# A two-helix minibinder against the magnesium transporter MgtE

The starting design is a 68-residue minibinder with two helices joined by a short loop, both lying against its target, MgtE from Candidatus Desulfosporosinus infrequens (possibly a single domain of the protein). All structures and binding outcomes here are computed, and none is measured.

Target sequence: MREDDSDQLLNLMETEVASDLRELLEYDEGTAGRLMTTDFLVFPEENTADEVIQRLRELAPEEDYIYYLYVVDSVGRLKGVVSLRELIIASPESKINELMHTKVISVPAEEDKKQLRRIFSKYGLMALPVTGESREVIGIITVDDVLSLKR

Starting design: DDDDDDDDDKKLKFAARLFRIYQKIVSSLFRALSKTDDAREQRAILLAILLFNQEFEEQFFRFFFDEQ

Computed backbone of the complex, before any changes:
């Protein structure tokens, strides 16, 4: 490992710590806002199935999470969800707003740890979108994240 | 109510294990998809993703809700 790589890594770690501290100041411990990741994919509702597949082809190797495909409007509001299975079996020209399920389970950033675990368990979820006051998607909680909330 | 919490822990641990396996396999399949421009290979990989998702959903549903 070269010294330049080592210095760059330390800078990234310091930046990430500062970002983490800012998140702590915004959200109470044990809430969806504290647990969520802001590194997630959403898809514009007017995309075709083929456009989503091509975007996944390009980006998915770098993403830690691809299970539910969340669909948003032009300002980022949650509109629905599509599974990979539904996406792949659809005609390439089909728009995902025609494929999506509009009854999507989501939580506000203030949702607490006991309720999060209950929601994941009750619905058998791998992931859960967190929405802001205007219903915009602001983060994703994965089932791995909920394990750390054991009490 | 405490019994519900213990059941939730068991289900969540199972789900998290399957989620990690899912992520590894799907990421590998999309990486393979990104490396080929051959239409026949692309269709085969998309089919593999589809079949894997169907099997994953079946195994997850069976364990998570049936508790065999």
């Amino acid at each position: 490992m070269r010294e330049d790589d080592s210095d760059q890594l330390l800078n990234l770690m310091e930046t990430e710590v500062a970002s983490d501290l800012r998140e702590l100041l915004e959200y109470d411990e044990g809430t969806a806002g504290r647990l969520m990741t802001t590194d997630f994919l959403v898809f514009p509702e007017e995309n075709t199935a083929d456009e989503v597949i091509q975007r996944l082809r390009e980006l998915a190797p770098e993403e830690d999470y691809i299970y539910y495909l969340y669909v948003v409007d032009s300002v980022g509001r949650l509109k629905g969800v599509v599974s990979l299975r539904e996406l792949i079996i659809a005609s390439p020209e089909s728009k995902i707003n025609e494929l999506m399920h509009t009854k999507v389970i989501s939580v506000p950033a203030e949702e607490d740890k006991k309720q999060l675990r209950r929601i994941f368990s009750k619905y058998g979820l791998m992931a859960l979108p967190v929405t802001g006051e205007s219903r915009e998607v602001i983060g994703i909680i994965t089932v791995d994240d909920v394990l750390s909330l054991k009490r | 109510d405490d019994d519900d919490d213990d059941d939730d822990d068991k289900k969540l641990k199972f789900a998290a294990r399957l989620f990690r396996i899912y992520q590894k396999i799907v990421s590998s399949l999309f990486r393979a998809l990104s490396k080929t421009d051959d239409a026949r290979e692309q269709r085969a990989i998309l089919l593999a993703i589809l079949l894997f998702n169907q099997e994953f959903e079946e195994q997850f549903f069976r364990f998570f809700f049936d508790e065999q």

Binder helix 1 begins beside target R117 and S121, passes target V143 and D144, and reaches target L56 and A60. The loop meets target R57. Helix 2 runs back over target I88, R85 and L84 toward target M126 and G124.

Substitutions are always in the binder. Each mutant is made from, and compared with, the reference, meaning the best design so far. The first reference is the starting design.

Mutant 1. Q42S shortens a helix 2 glutamine that only grazes target R57. The substitution is predicted to be harmless, and the reference stays. Serine grazes the same arginine, so this position probably contributes little. Some contacts disappear elsewhere, including the salt bridge from binder D37 to target R57, at no evident cost.

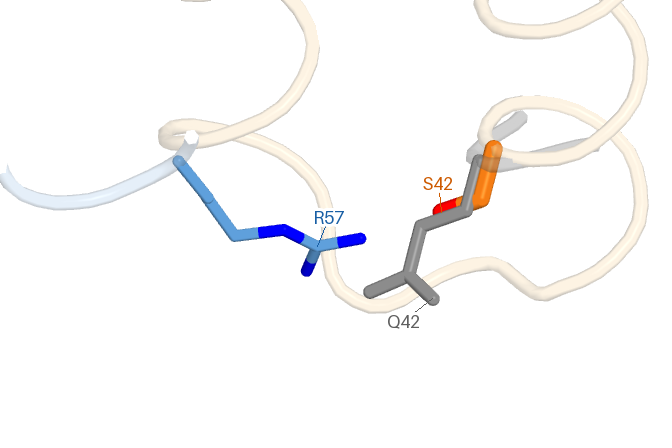
Q42S beside target R57, with the old side chain in gray, the new one in orange and target residues in blue. The close-ups each come from a single predicted structure, whose polar contacts are dashed; the text follows the consensus of the predictions, so the two can differ.

Mutant 2. D8Y, I49V and F65R are made together. In helix 1, D8 hydrogen-bonds to and rests against target S121. In helix 2, I49 lies on target I88, while F65 brushes target K122, Y123 and G124. The combination is predicted to weaken binding greatly and is dropped. Y8 lies against target R118 and S121, V49 still meets target I88, and R65 finds no stable partner. Binder N53 also loses target L84. A smaller hydrophobe at 49 or a positive charge near target K122 could be costly, but no substitution can be singled out.

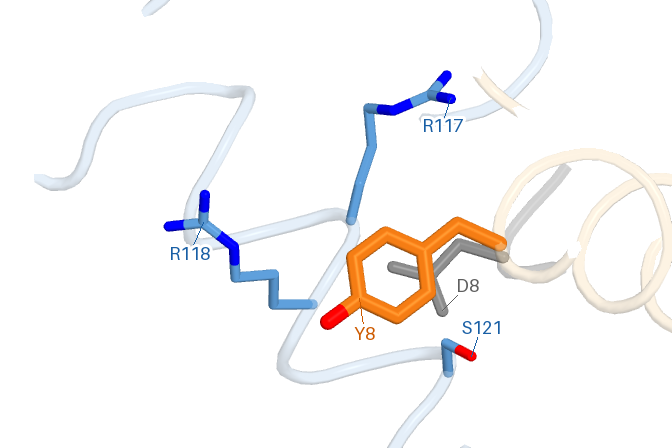
D8Y with target R117, R118 and S121.

Mutant 3. Q42R, L46E and L50M all fall in helix 2, where Q42 skims target R57, L46 rests on target I88, and L50 touches target R85 and I89. Together they are predicted to diminish binding, so the reference is unchanged. M50 keeps the leucine's partners and adds target I88. However, R42 brings a positive charge close to target R57, and E46 makes only faint contact with target I53 and I88. Charge repulsion and lost hydrophobic cover are both plausible causes.

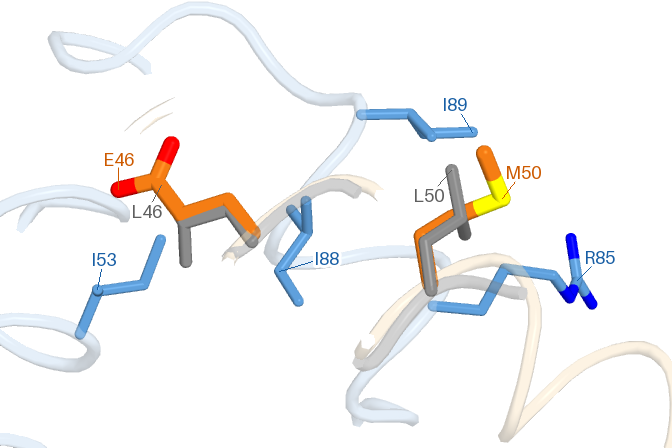
L50M and L46E with target I53, R85, I88 and I89.

Mutant 4. R31K exchanges one basic residue for another in helix 1, where the arginine leans on target P61. Predicted binding is about the same, and the substitution is not kept. Lysine leans on the proline too, which suggests that either long side chain can supply this contact.

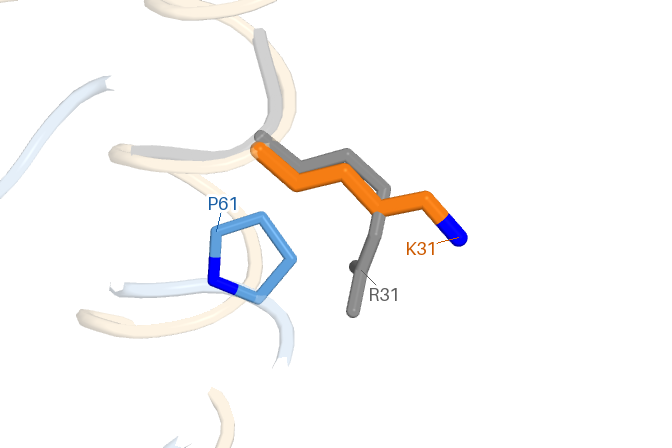
R31K next to target P61.

Mutant 5. F30Q, T36D and D37E change the end of helix 1 and the loop. F30 sits against target L56, A60 and L84. The backbone of T36 hydrogen-bonds to target R57, and D37 forms a salt bridge with it. This set is predicted to be very harmful and is discarded. The model no longer places the binder with confidence, so new contacts cannot be described. A polar glutamine on a hydrophobic patch is the natural suspect, although the loop changes may contribute.

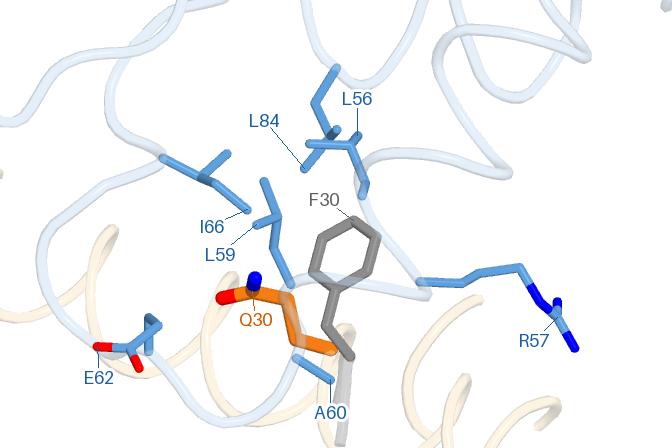
F30Q with target L56, R57, L59, A60, E62, I66 and L84.

Mutant 6. D4S, T36S and Q42S introduce serines. D4, early in helix 1, has no lasting target contact, T36 bonds to target R57 through its backbone, and Q42 lies at the edge of that arginine's reach. The prediction shows essentially no change in binding, and the reference stands. S4 remains free, S42 remains marginal, and S36 keeps the hydrogen bond, as expected for one made by the main chain. Binder D37 again loses its salt bridge, which therefore looks dispensable.

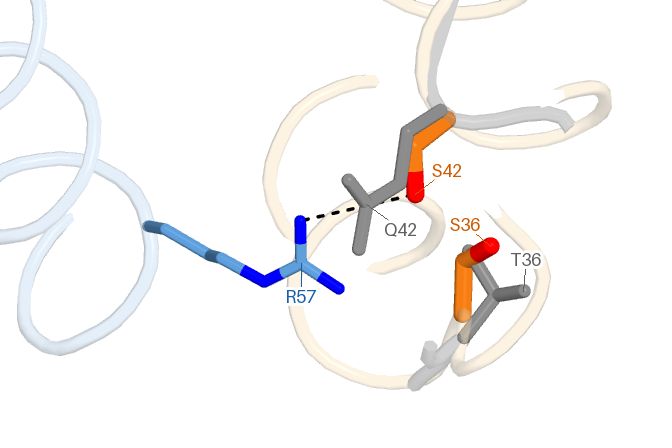
T36S and Q42S near target R57.

Mutant 7. D8I replaces the helix 1 aspartate that touches and hydrogen-bonds to target S121. It is predicted to strengthen binding, and this mutant becomes the reference. Isoleucine gives up the hydrogen bond but nestles against target R117, R118 and S121. Arginine side chains have nonpolar stems, and covering them is probably worth more than an exposed hydrogen bond. Tyrosine here did not reach target R117, though the other substitutions in mutant 2 prevent a direct comparison.

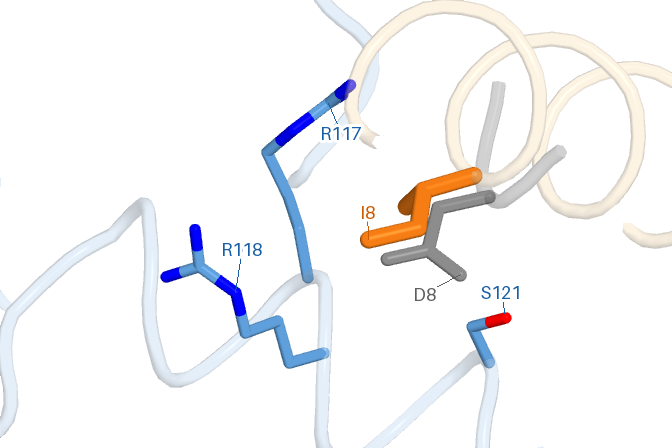
D8I with target R117, R118 and S121.

Mutant 8. F56L removes a helix 2 aromatic ring that lies against target Y67 and M126. The change is predicted to be harmful, and F56 is retained. Leucine makes no persistent contact with the target, and binder F65 loses its hold on target G124. Being hydrophobic is apparently insufficient here, and the ring's reach and flat face seem to matter.

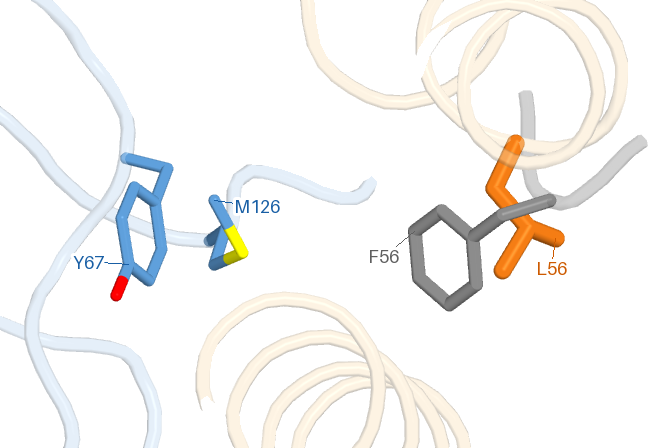
F56L with target Y67 and M126.

Mutant 9. D5E, A15G and Q42S alter residues on the fringe of the interface. In helix 1, D5 brushes target R117, R118 and R151, and A15 brushes target M126 and V143. Q42 is only just in touch with target R57. Weaker binding is predicted, and the mutant is set aside. E5 gains a salt bridge to target R117, while G15 and S42 remain marginal. The binder shifts on the target, making some new contacts but separating binder F30 from target A60 and binder F56 from target Y67. Since Q42S was tolerated alone, glycine is a plausible cause, because it tends to destabilize helices.

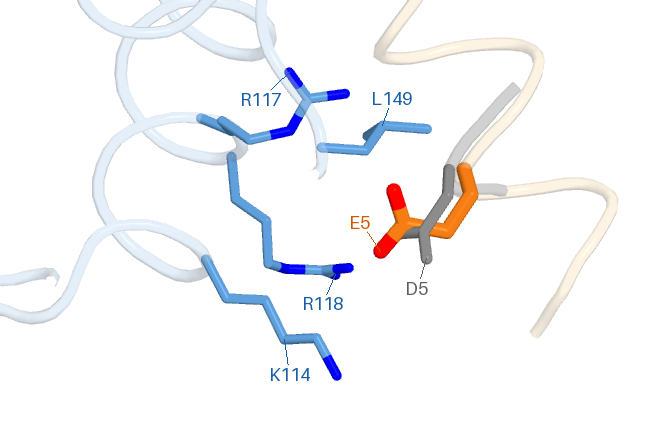
D5E with target K114, R117, R118 and L149.

Mutant 10. D6E, L50A and N53D are combined. D6, in helix 1, has no regular target partner. In helix 2, L50 covers target R85, I88 and I89, and N53 touches target L84. The combination is predicted to boost binding, making it the new reference, with I8 carried along. E6 stays out of contact, and A50 still meets target R85 and I88. D53 lies against target L84 and R85 and hydrogen-bonds to the R85 backbone, while binder I49 now reaches target L84. A smaller residue at 50 may let helix 2 settle closer, with aspartate suiting the positive surroundings, but their separate effects are unknown.

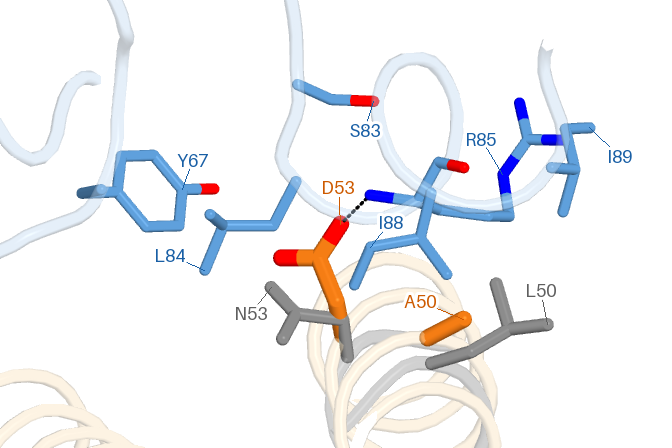
L50A and N53D with target Y67, S83, L84, R85, I88 and I89.

Mutant 11. D5E is now made alone, lengthening a residue that skims target R117. It is predicted to be neutral for binding and is not carried forward. Glutamate only brushes target K114, R117 and R118, without the salt bridge seen in mutant 9. This adds to the suspicion that A15G caused the loss there, although the reference has since changed.

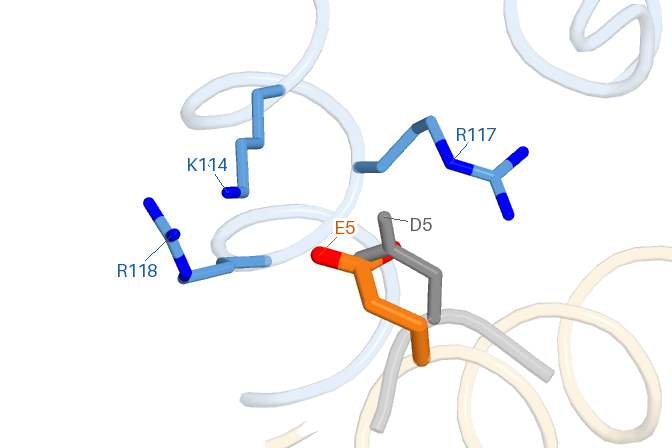
D5E with target K114, R117 and R118.

Mutant 12. A16V, Y22V and Q23S lie along helix 1. A16 fits against target V143, D144 and L147, and Y22 rests on target Y67. Q23 touches target D64 and Y65 and hydrogen-bonds to the backbone of target I66. These substitutions are predicted to diminish binding sharply, and none is kept. Both valines keep the old partners, while S23 bonds to the backbone of target D64 instead. Binder L12 loses target V143, and binder F65 loses target G124. These contacts do not fully explain so large a drop. Valine may crowd position 16, offer less surface than tyrosine at 22, or destabilize the helix.

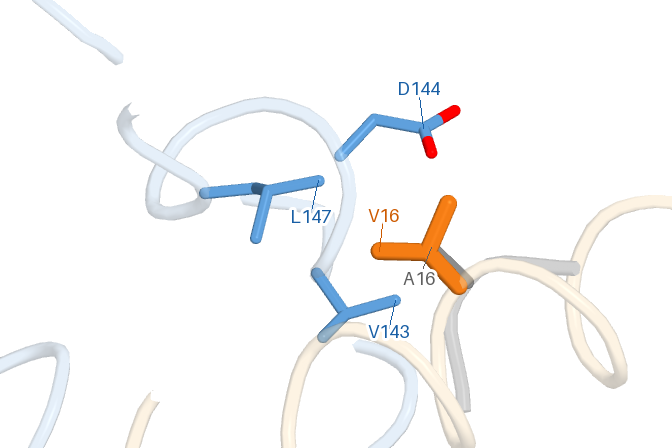
A16V with target V143, D144 and L147.

Mutant 13. L33I, F60Y and F64M involve both helices. L33, in helix 1, touches target R57 and bonds to it through its own backbone. In helix 2, F60 lies on target G124 and M126, and F64 on target S121 and G124. Overall the set is predicted to be harmless, leaving the reference in place. Y60 keeps its partners and adds a hydrogen bond to the backbone of target G124, but M64 has no lasting contact. I33 still touches target R57, although the backbone bonds from binder positions 33 and 36 are lost. Gains and losses may cancel.

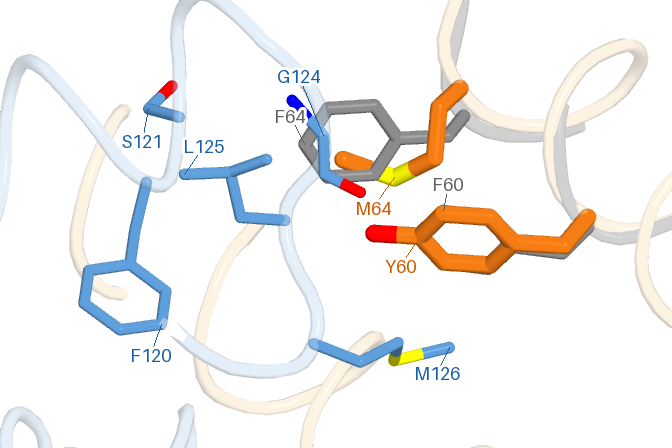
F60Y and F64M with target F120, S121, G124, L125 and M126.

Mutant 14. Q23L puts a hydrophobe in place of the glutamine that touches target D64 and Y65 and bonds to the target I66 backbone. Binding is predicted to hold roughly steady, and Q23 stays. Leucine only grazes target D64 and Y67. The hydrogen bond thus appears optional, and losing it is unlikely to explain mutant 12 by itself.

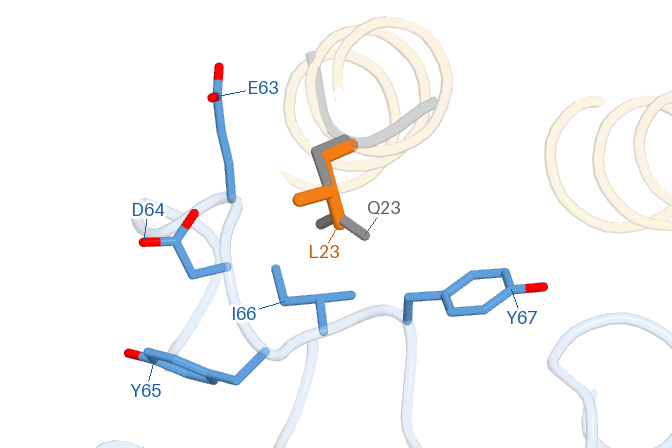
Q23L with target E63, D64, Y65, I66 and Y67.

Mutant 15. D9E extends the helix 1 residue that forms a salt bridge with target R117. The substitution is predicted to make little difference to binding and is not adopted. Glutamate keeps the bridge and also reaches target S148, hydrogen-bonding to its backbone. The extra contact may just offset the cost of ordering a longer side chain.

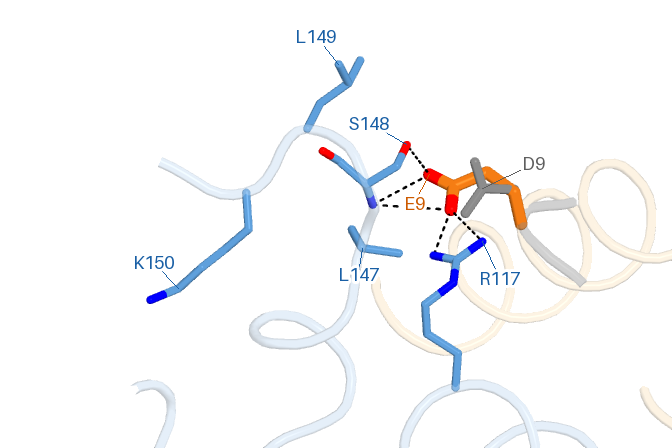
D9E with target R117, L147, S148, L149 and K150.

Mutant 16. Q54S shortens a helix 2 residue that rests on target R85. The prediction is neutral, so Q54 remains. Serine hardly reaches the arginine, suggesting that this contact adds little while binder A50 and D53 also engage it.

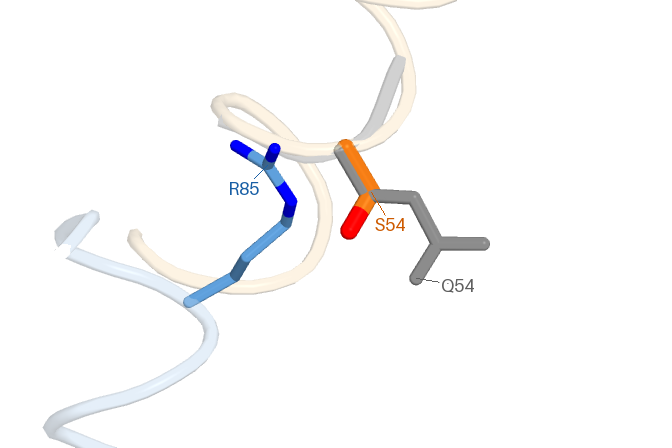
Q54S beside target R85.

The best design overall is mutant 10, which carries D6E, D8I, L50A and N53D. It is predicted to bind much more strongly than the starting design, and its interface is modelled with confidence.

Final design: DDDDDEDIDKKLKFAARLFRIYQKIVSSLFRALSKTDDAREQRAILLAIALFDQEFEEQFFRFFFDEQ

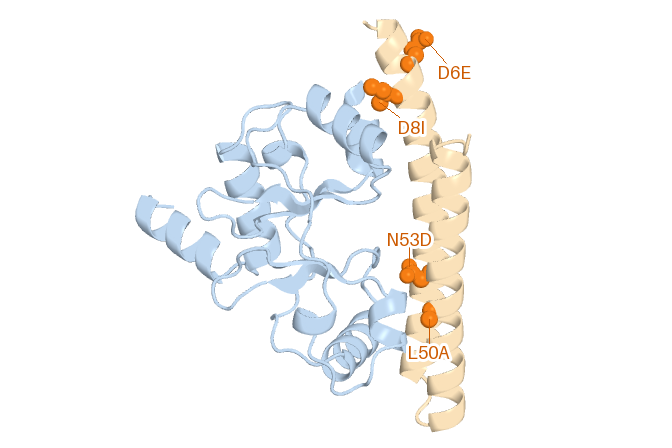
The whole final complex, with the target in pale blue, the binder in pale orange and the side chains that differ from the start as orange spheres.

Against this target, the predictions favor an extended hydrophobic face with a few well-placed polar groups. The clearest single-residue evidence supports isoleucine at binder position 8, against target R117, R118 and S121, and phenylalanine at 56, against target Y67 and M126. Combined substitutions support keeping F30 on target L56, A60 and L84, L46 and I49 on target I88, and A16 and Y22 in helix 1. They also favor small A50 together with acidic D53 beside target R85. Binder L12, F19 and the salt bridge from R20 to target D144 are part of the modelled interface but are untested.

Binder positions 5, 9, 23, 31 and 54 tolerate the single substitutions tried, and 42 accepts serine. Extra polar contacts at the rim bring no predicted gain by themselves. The predictions argue against leucine at 56 and, less directly, against polar residues at 30 or 46, positive charge at 42 or 65, glycine at 15, and valine at 16 and 22.